Reviewing a minibinder against a tail fiber assembly protein

An arginine sits among aspartates and a glutamate on the tail fiber assembly protein, a positive charge in an otherwise acidic patch. The site also takes in a strand bearing a histidine and a leucine.

The target sequence is: MINYYFDNTNEMRPYAHQLDANDDTLAPDNALRVKPQFKDGYCPCEKDGGWYLVEDHRDEIVYNIETKESVKIDYLGPLKEGFTSLEPFQFSKWNGTKWILDEDEQNEFKIKQNKAQKNLLLNEANENISILQDAIDFDMSENGDEEKLKLWKKYRILLNRIDASDINVIFPEKP

The starting design, a 64-residue minibinder, is: MKIILDLENLEDVEYFEELAHELQRRNPDDPYVRAFLEEILHQLNELRRRLQRRERRARRRAAQ

The predicted pose of the binder on its target:
């Protein structure tokens, strides 16, 4: 005879292992004398002296459709609502069936990058202009410093005219 | 007691299951052998599950 053991410390009472048993003995409290059905992707679970098949997704990686966070499944049963096995990508959003590109999010990110770039370049231009102007004001200029100052000032004017909210913006070349 | 088995295919799982049952038949009343076999057979069941999942994924990729 064979004892088919289940884990009675787990709420789902899943099949654990089997061992030979003497023919004249009763099954222990944590075993059945009935062979479970084994099916790939399922785990047999004990209920009321019998076995039933439960979906077994344990150790599968799934993704929250709202937060995109990955979770390793540690429970028996069907996937909980709000999770997918499909991997998200940058700027993806869930459409009910698959991940699609969220163009608004992508465009907002590009605008944010353009605003940061404009500010960085303006700060650099202001610093170069300040240094050149100080050198000229104290008669410490080098050959070409006045022309460089002109170029940096023109560049700063062009930078200030840039619409960083335009995703197709083209920044002027540095002097 | 924790024993870690790292087997790469279902054929090996089946082979070690057969060996475990043979060891039980040769030592039917030994409590230390029984405890050892319960742990080994549990680990083999966990491995079978993981290997079957890996096999399913490989079949799905090949069919694409």
């Amino acid at each position: 005879m064979i004892n088919y053991y289940f884990d009675n410390t787990n709420e789902m009472r899943p099949y654990a292992h089997q061992l030979d048993a003497n023919d004249d003995t009763l099954a222990p409290d944590n075993a059945l004398r009935v062979k479970p059905q084994f099916k790939d992707g399922y785990c047999p679970c004990e209920k009321d002296g019998g076995w039933y098949l439960v979906e077994d997704h344990r150790d599968e990686i799934v993704y929250n459709i709202e937060t995109k966070e990955s979770v390793k499944i540690d429970y028996l049963g069907p996937l909980k609502e709000g999770f997918t096995s499909l991997e998200p990508f940058q700027f993806s959003k869930w459409n009910g069936t698959k991940w699609i590109l969220d163009e608004d999010e992508q465009n907002e990110f590009k605008i944010k990058q353009n605003k940061a770039q404009k500010n960085l370049l303006l700060n650099e231009a202001n610093e170069n202009i300040s240094i050149l102007q100080d050198a000229i004001d104290f008669d410490m200029s080098e050959n070409g410093d006045e022309e460089k100052l002109k170029l940096w000032k023109k560049y700063r004017i062009l930078l200030n005219r840039i619409d960083a909210s335009d995703i197709n913006v083209i920044f002027p070349e540095k002097p | 007691m924790k024993i870690i088995l790292d087997l790469e295919n279902l054929e090996d799982v089946e082979y070690f299951e057969e060996l475990a049952h043979e060891l039980q038949r040769r030592n039917p009343d030994d409590p230390y052998v029984r405890a050892f076999l319960e742990e080994i057979l549990h680990q083999l069941n966990e491995l079978r599950r993981r290997l079957q999942r890996r096999e399913r994924r490989a079949r799905r990729r090949a069919a694409q």

From its first helix, binder Q24 meets target L19 and D20. Along its second, E38 and L41 lie against target H17 and L19, N45 hydrogen-bonds to the backbone of target A16, and R49 and R53 face the acidic patch of D56, D59 and E60 around target R58. All structures and outcomes here are computed predictions, and nothing has been measured in a lab. Each round applies swaps to the baseline, the best binder so far, and is judged against it.

Round 1, E22A, leaves predicted binding about the same. Neither glutamate nor alanine at this first-helix position keeps a steady contact with the target, which probably explains the indifference. The baseline retains E22.

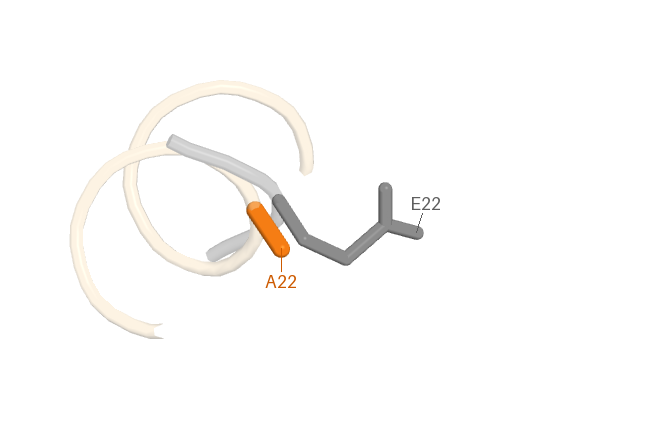
E22A is shown with no target residue near enough to draw; close-ups colour the old side chain gray, the new one orange and any target residues blue. Throughout, dashed lines are the polar contacts of just the one model drawn; the text follows the consensus of the predictions, so the two can differ.

Round 2, H21N/R49D, is predicted to weaken binding. In the baseline, binder H21 grazes target Q18, while R49 forms salt bridges with target D56 and D59. The variant cannot be placed on the target with confidence. An aspartate facing those acids would plausibly be repelled, though H21N may contribute, and both swaps are dropped.

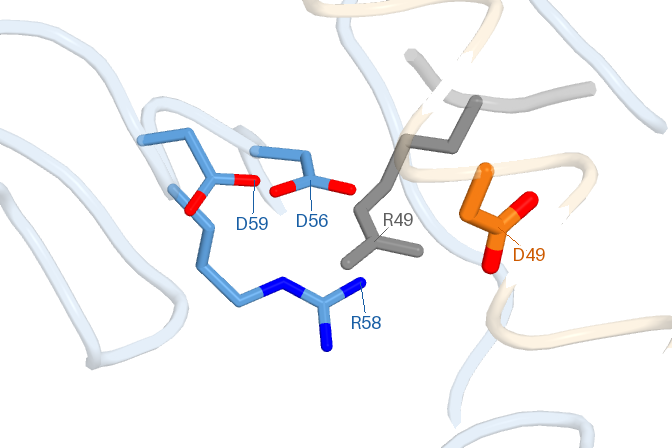
R49D is shown with target D56, R58 and D59.

Round 3 tries E38Y/R56P, for a predicted loss. Binder E38 ordinarily rests against target H17 and L19, and binder R56 pairs with target D40. No reliable pose emerges for the variant. Proline removes the charge and may disrupt the second helix, but its effect cannot be separated from the tyrosine's. The baseline stands.

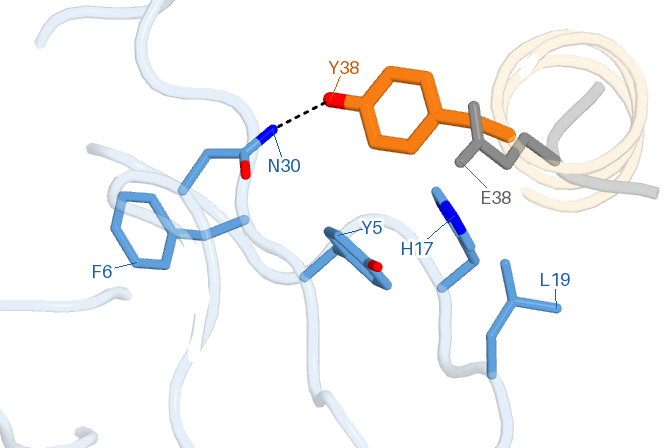
E38Y is shown with target Y5, F6, H17, L19 and N30.

In round 4, E38H/H42K is predicted to strengthen binding. Binder H38 keeps the glutamate's contacts with target H17 and L19, adds packing against Y5 and hydrogen-bonds to H17. Position 42 only brushes target A16 and H17 with either side chain. The contacts suggest a benefit from a ring that can both pack and hydrogen-bond, although neither swap is tested alone. Both enter the baseline.

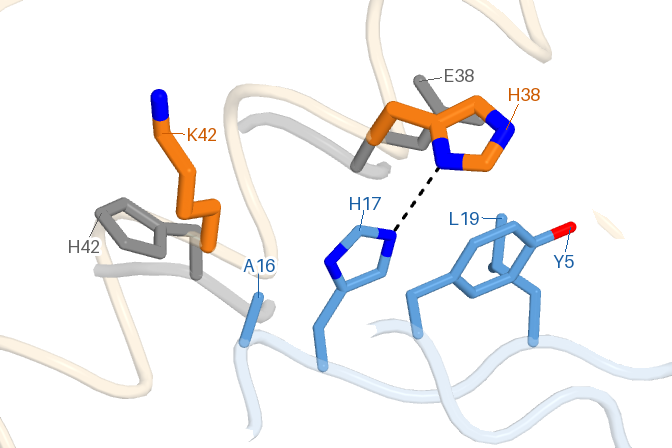
E38H/H42K is shown with target Y5, A16, H17 and L19.

Round 5, Q24H/R50A, brings a predicted gain and is carried forward. Binder H24, like the glutamine, lies against target L19 and D20 and bonds to the D20 backbone. A50 gives up a salt bridge with target D59, while binder R53 gains one with E60 and a hydrogen bond to the D56 backbone. Removing one arginine may let its neighbour settle better, though the histidine could also be responsible. Some strand contacts lapse, including that of binder H38 with target L19.

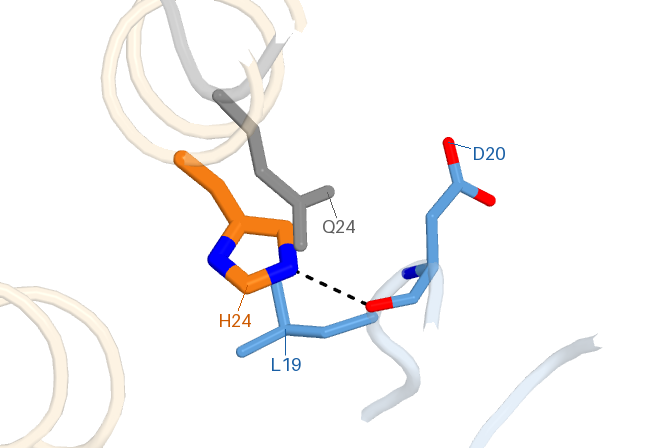
Q24H is shown with target L19 and D20.

Round 6, R25Y/R34M, makes no appreciable difference to predicted binding. Binder position 25 loses a faint contact with target D20, and position 34 trades a light touch on target Y5 for packing against L19. Binder H24 also stops packing against D20, so small effects may cancel. Neither swap is kept.

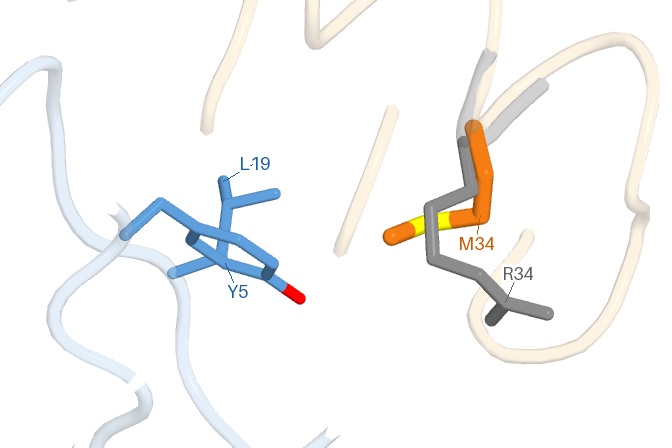
R34M is shown with target Y5 and L19.

In round 7, H38E/K42H is predicted to impair binding severely. Binder E38 still lies against target H17 but lacks the histidine's hydrogen bond, and position 42 loses its slight contact with H17. Further along, binder R53 loses its bonds to target E60 and the D56 backbone. This reversal of round 4 supports H38 and K42 as a pair without separating them, and both stay.

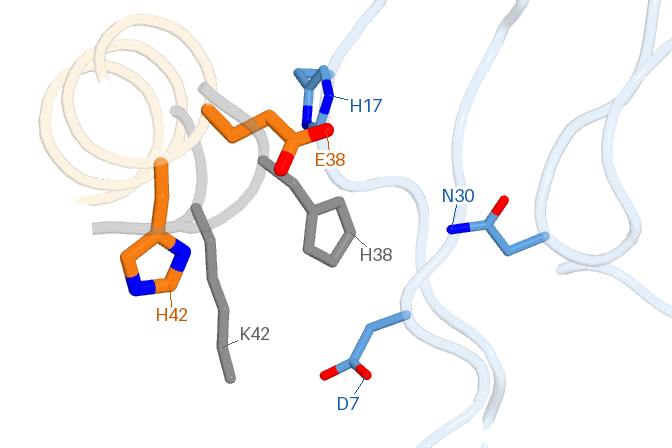
H38E/K42H is shown with target D7, H17 and N30.

Round 8, K42R/R49K, produces a large predicted loss and is discarded. Binder R49 lies against target R58, despite their like charges, and forms a salt bridge with D59. K49 merely skims target C43 and D56, while R42 stays marginal at the strand. The pose shifts, and binder R53 loses target E60. Both swaps preserve charge, so shape seems to matter, most plausibly arginine's reach and flat end at position 49.

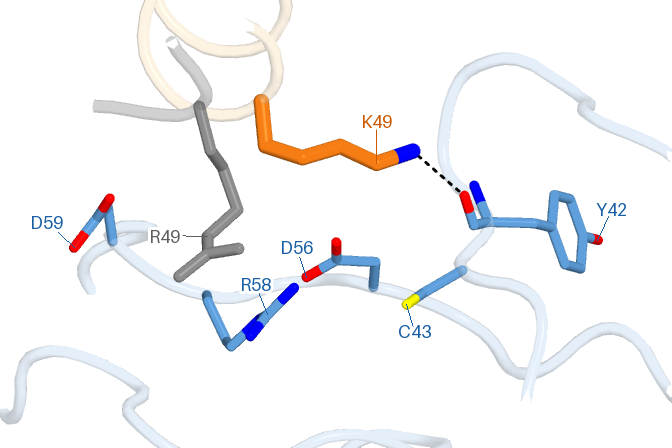
R49K is shown with target Y42, C43, D56, R58 and D59.

With D29G/R54E in round 9, predicted binding is essentially unchanged, and so is the baseline. D29, in the binder's loop, has only a glancing contact with target N22, which glycine loses. Position 54 has no lasting partner before or after, which may be why it tolerates a charge reversal.

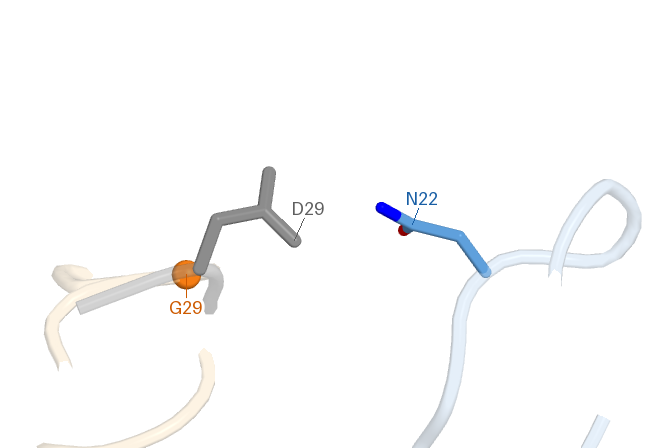
D29G is shown with target N22.

Round 10, L41N/E46H, is predicted to weaken binding greatly. Binder L41 spans target H17 and L19, whereas asparagine keeps to H17, hydrogen-bonding to it. Binder H46 gains a hydrogen bond to target D59, and K42 a salt bridge with target D7. These polar additions may fail to repay the lost nonpolar cover on L19, though H46 could carry its own cost. The pair is set aside.

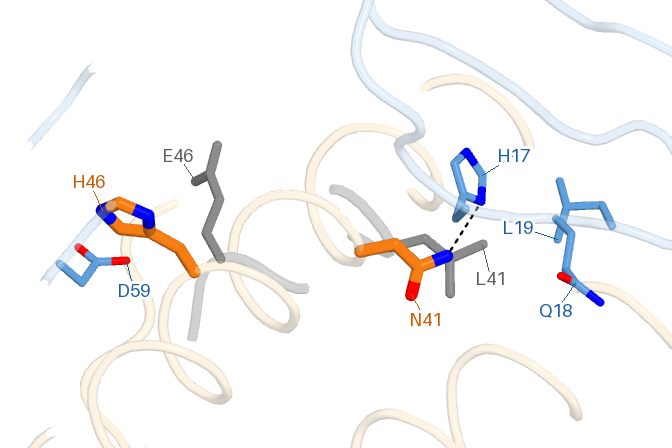
L41N/E46H is shown with target H17, Q18, L19 and D59.

Round 11 makes the single swap R53K, which is predicted to improve binding. Like arginine, the lysine hydrogen-bonds to the backbone of target D56 and R58, lies along D59 and E60, and pairs with the E60 charge. Binder A50 now sits against D59. A slimmer side chain may let the helix seat more closely, but the contacts explain little of the gain. K53 joins the baseline.

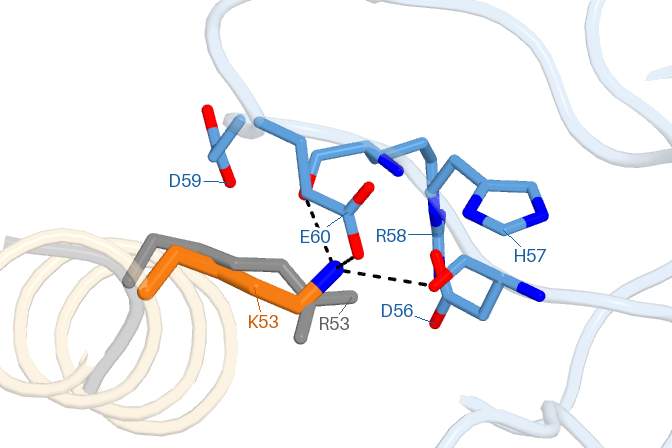
R53K is shown with target D56, H57, R58, D59 and E60.

Round 12, N45H/K53R, comes out as a predicted loss and is not adopted. Binder position 45 exchanges its hydrogen bond to the target A16 backbone for packing against Y15, and position 53 keeps the same partners. Because K53R undoes the previous gain, it could account for the loss without any harm from H45.

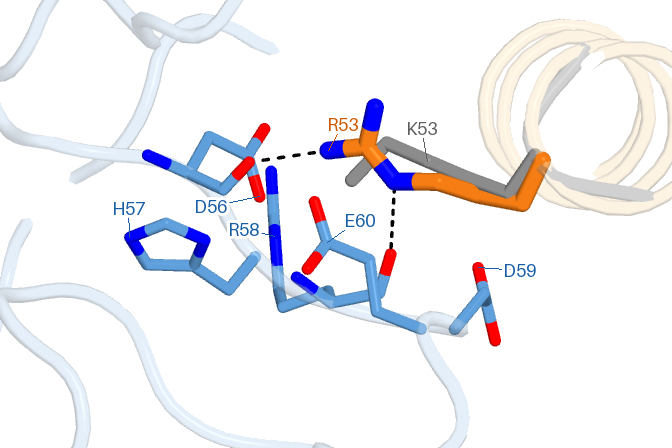
K53R is shown with target D56, H57, R58, D59 and E60.

In round 13, E17D/R54E is predicted to be neutral. These binder positions, one on each helix, have no stable contact with the target in either form, and the result for R54E agrees with round 9. The baseline carries on unaltered.

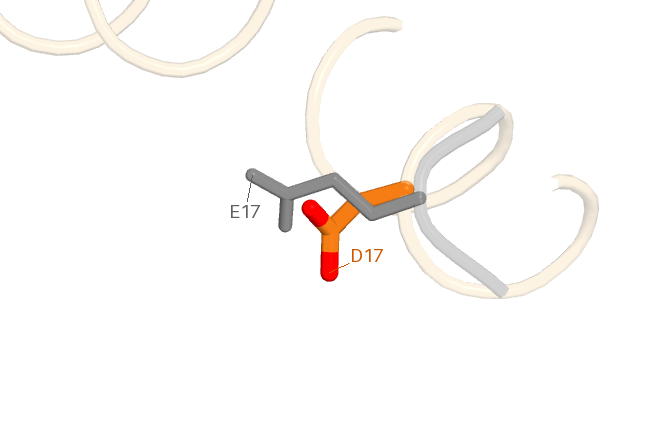
E17D is shown with no target residue close enough to appear.

Round 14, L41Q/N45T, is predicted to impair binding sharply. Binder T45 preserves the hydrogen bond to the target A16 backbone, but Q41 contacts H17 without L19. As in round 10, a polar replacement for leucine gives up L19 in a variant that fares much worse. That implicates position 41, although each case includes a second swap. L41 and N45 remain.

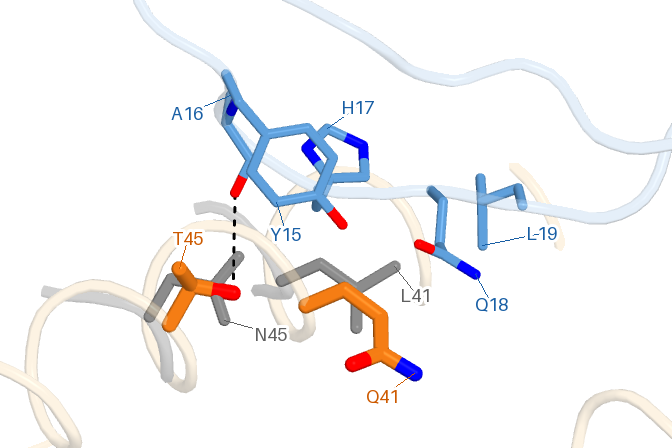
L41Q/N45T is shown with target Y15, A16, H17, Q18 and L19.

Round 15 introduces A50K/R56Y, and predicted binding weakens. Binder K50 rests against target D59 as alanine does, without forming a salt bridge, and Y56 loses the arginine's light contact with target D40. Binder R57 leaves target I61 and Y63 for the D59 backbone, and binder R61 loses its salt bridge with target E87. The cost may lie in this rearranged helix end. Both swaps are dropped.

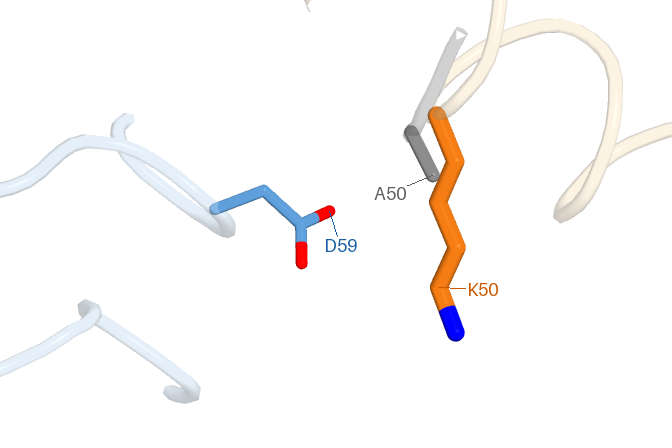
A50K is shown with target D59.

Round 16, H21S/R56Y, gives a large predicted loss, leaving the baseline in place. Serine lacks binder H21's slight contacts with target Q18 and L19. Y56 again has no steady partner, and binder R57 and R61 change as in round 15, which points to the shared tyrosine. The steeper loss hints that H21 matters more than its contacts suggest.

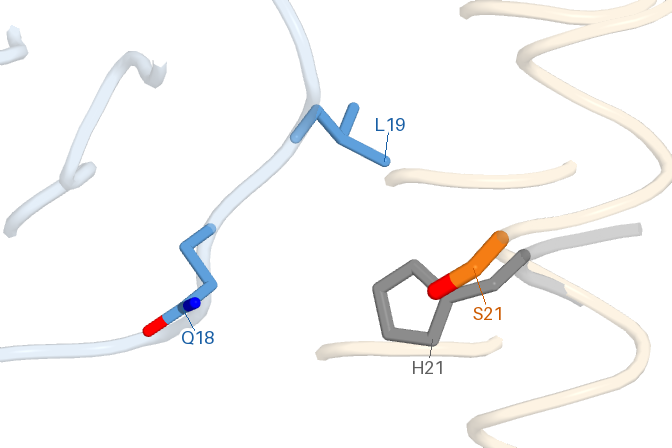
H21S is shown with target Q18 and L19.

In round 17, H21S/K53Y is predicted to weaken binding markedly. Binder S21 again loses touch with the strand. Y53 lies against target E60 but forfeits the salt bridge and the backbone hydrogen bonds to D56 and R58, and binder R57 lets go of target I61 and Y63. A bulky neutral ring seems a poor substitute for an ammonium group among these oxygens, though H21S may share the blame. Neither is retained.

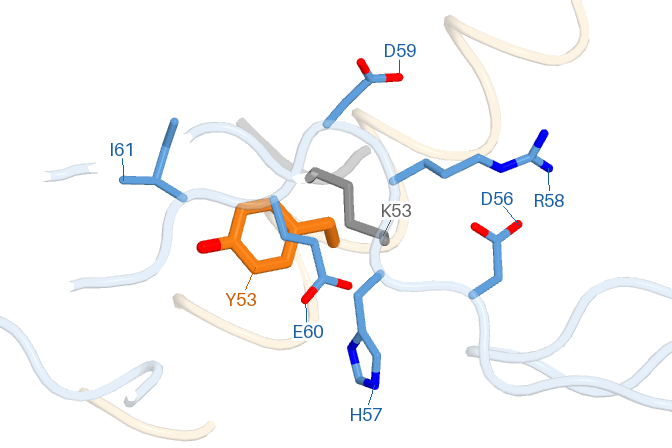
K53Y is shown with target D56, H57, R58, D59, E60 and I61.

Round 18, N45H/E46D, is predicted to strengthen binding and becomes the baseline. Binder H45 gives up the asparagine's backbone hydrogen bond and nestles against target Y15 and A16, while D46, like the glutamate, only grazes target D59. Ring packing may be worth more here than the bond. H45 also appears in the predicted loss of round 12, so keeping K53, adding D46 or both presumably make the difference.

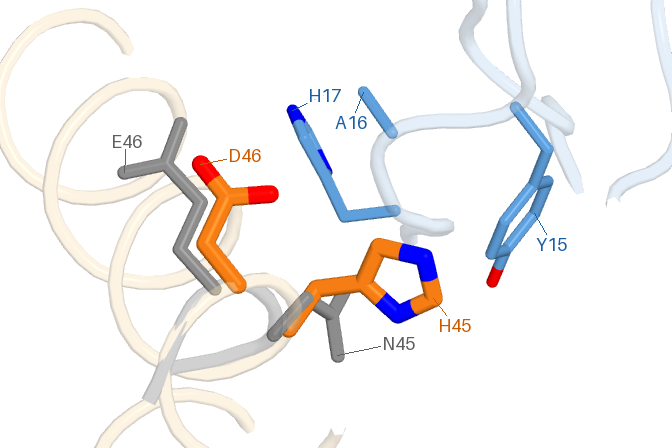
N45H/E46D is shown with target Y15, A16 and H17.

Round 19, R49W/R56T, results in a large predicted loss and is rejected. The swaps remove the binder arginines that form salt bridges with target D59 and D40, respectively, and the variant has no dependable modelled placement. Lost charge pairing is a likely cause, perhaps compounded by tryptophan's bulk.

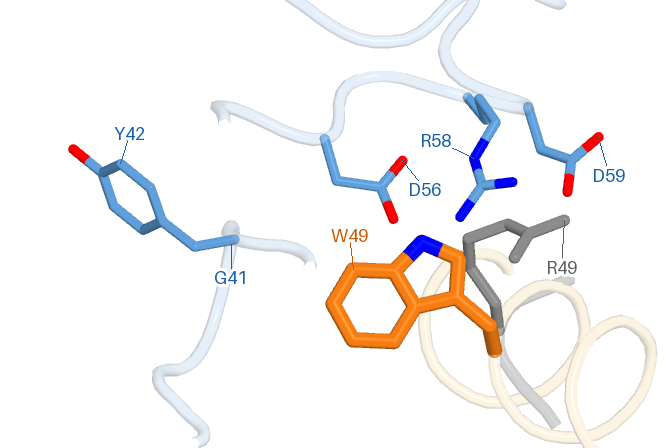
R49W is shown with target G41, Y42, D56, R58 and D59.

The best design overall is the baseline from round 18, which carries Q24H/E38H/H42K/N45H/E46D/R50A/R53K. Its interface is modelled with confidence, and it is predicted to bind far better than the starting design.

Its sequence is: MKIILDLENLEDVEYFEELAHELHRRNPDDPYVRAFLHEILKQLHDLRRALQKRERRARRRAAQ

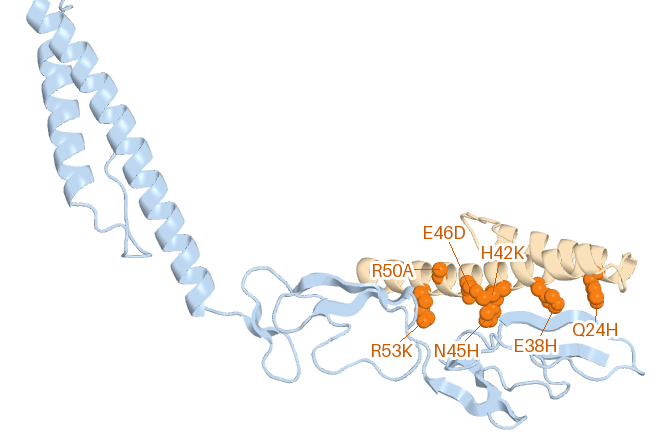
The final complex is shown with the target pale blue, the binder pale orange and the side chains that differ from the start as orange spheres.

The predictions favor a binder that covers the target's strand with rings and nonpolar surface and meets its acidic patch with well-placed positive charges. At the strand, that means binder L41 across target H17 and L19, flanked by histidines: H24 at target L19 and D20, H38 at Y5 and H17, and H45 at Y15 and A16. Each histidine arrives with a companion (A50, K42 and D46, respectively), so the evidence supports them as pairs.

At the acidic patch, the predictions favor arginine at binder position 49, reaching target D59, and lysine at 53, engaging target E60 and the nearby backbone. Only the lysine's benefit is isolated by a single swap. Beyond them, binder R56, R57 and R61 hold the helix end against target D40, I61, Y63 and E87. The swaps to avoid, all seen in pairs, are polar replacements for L41, substitutions of R49 or R56, tyrosine at 53 and serine at 21. Binder positions 17, 22, 25, 29, 34 and 54 accept the swaps tried with little predicted effect.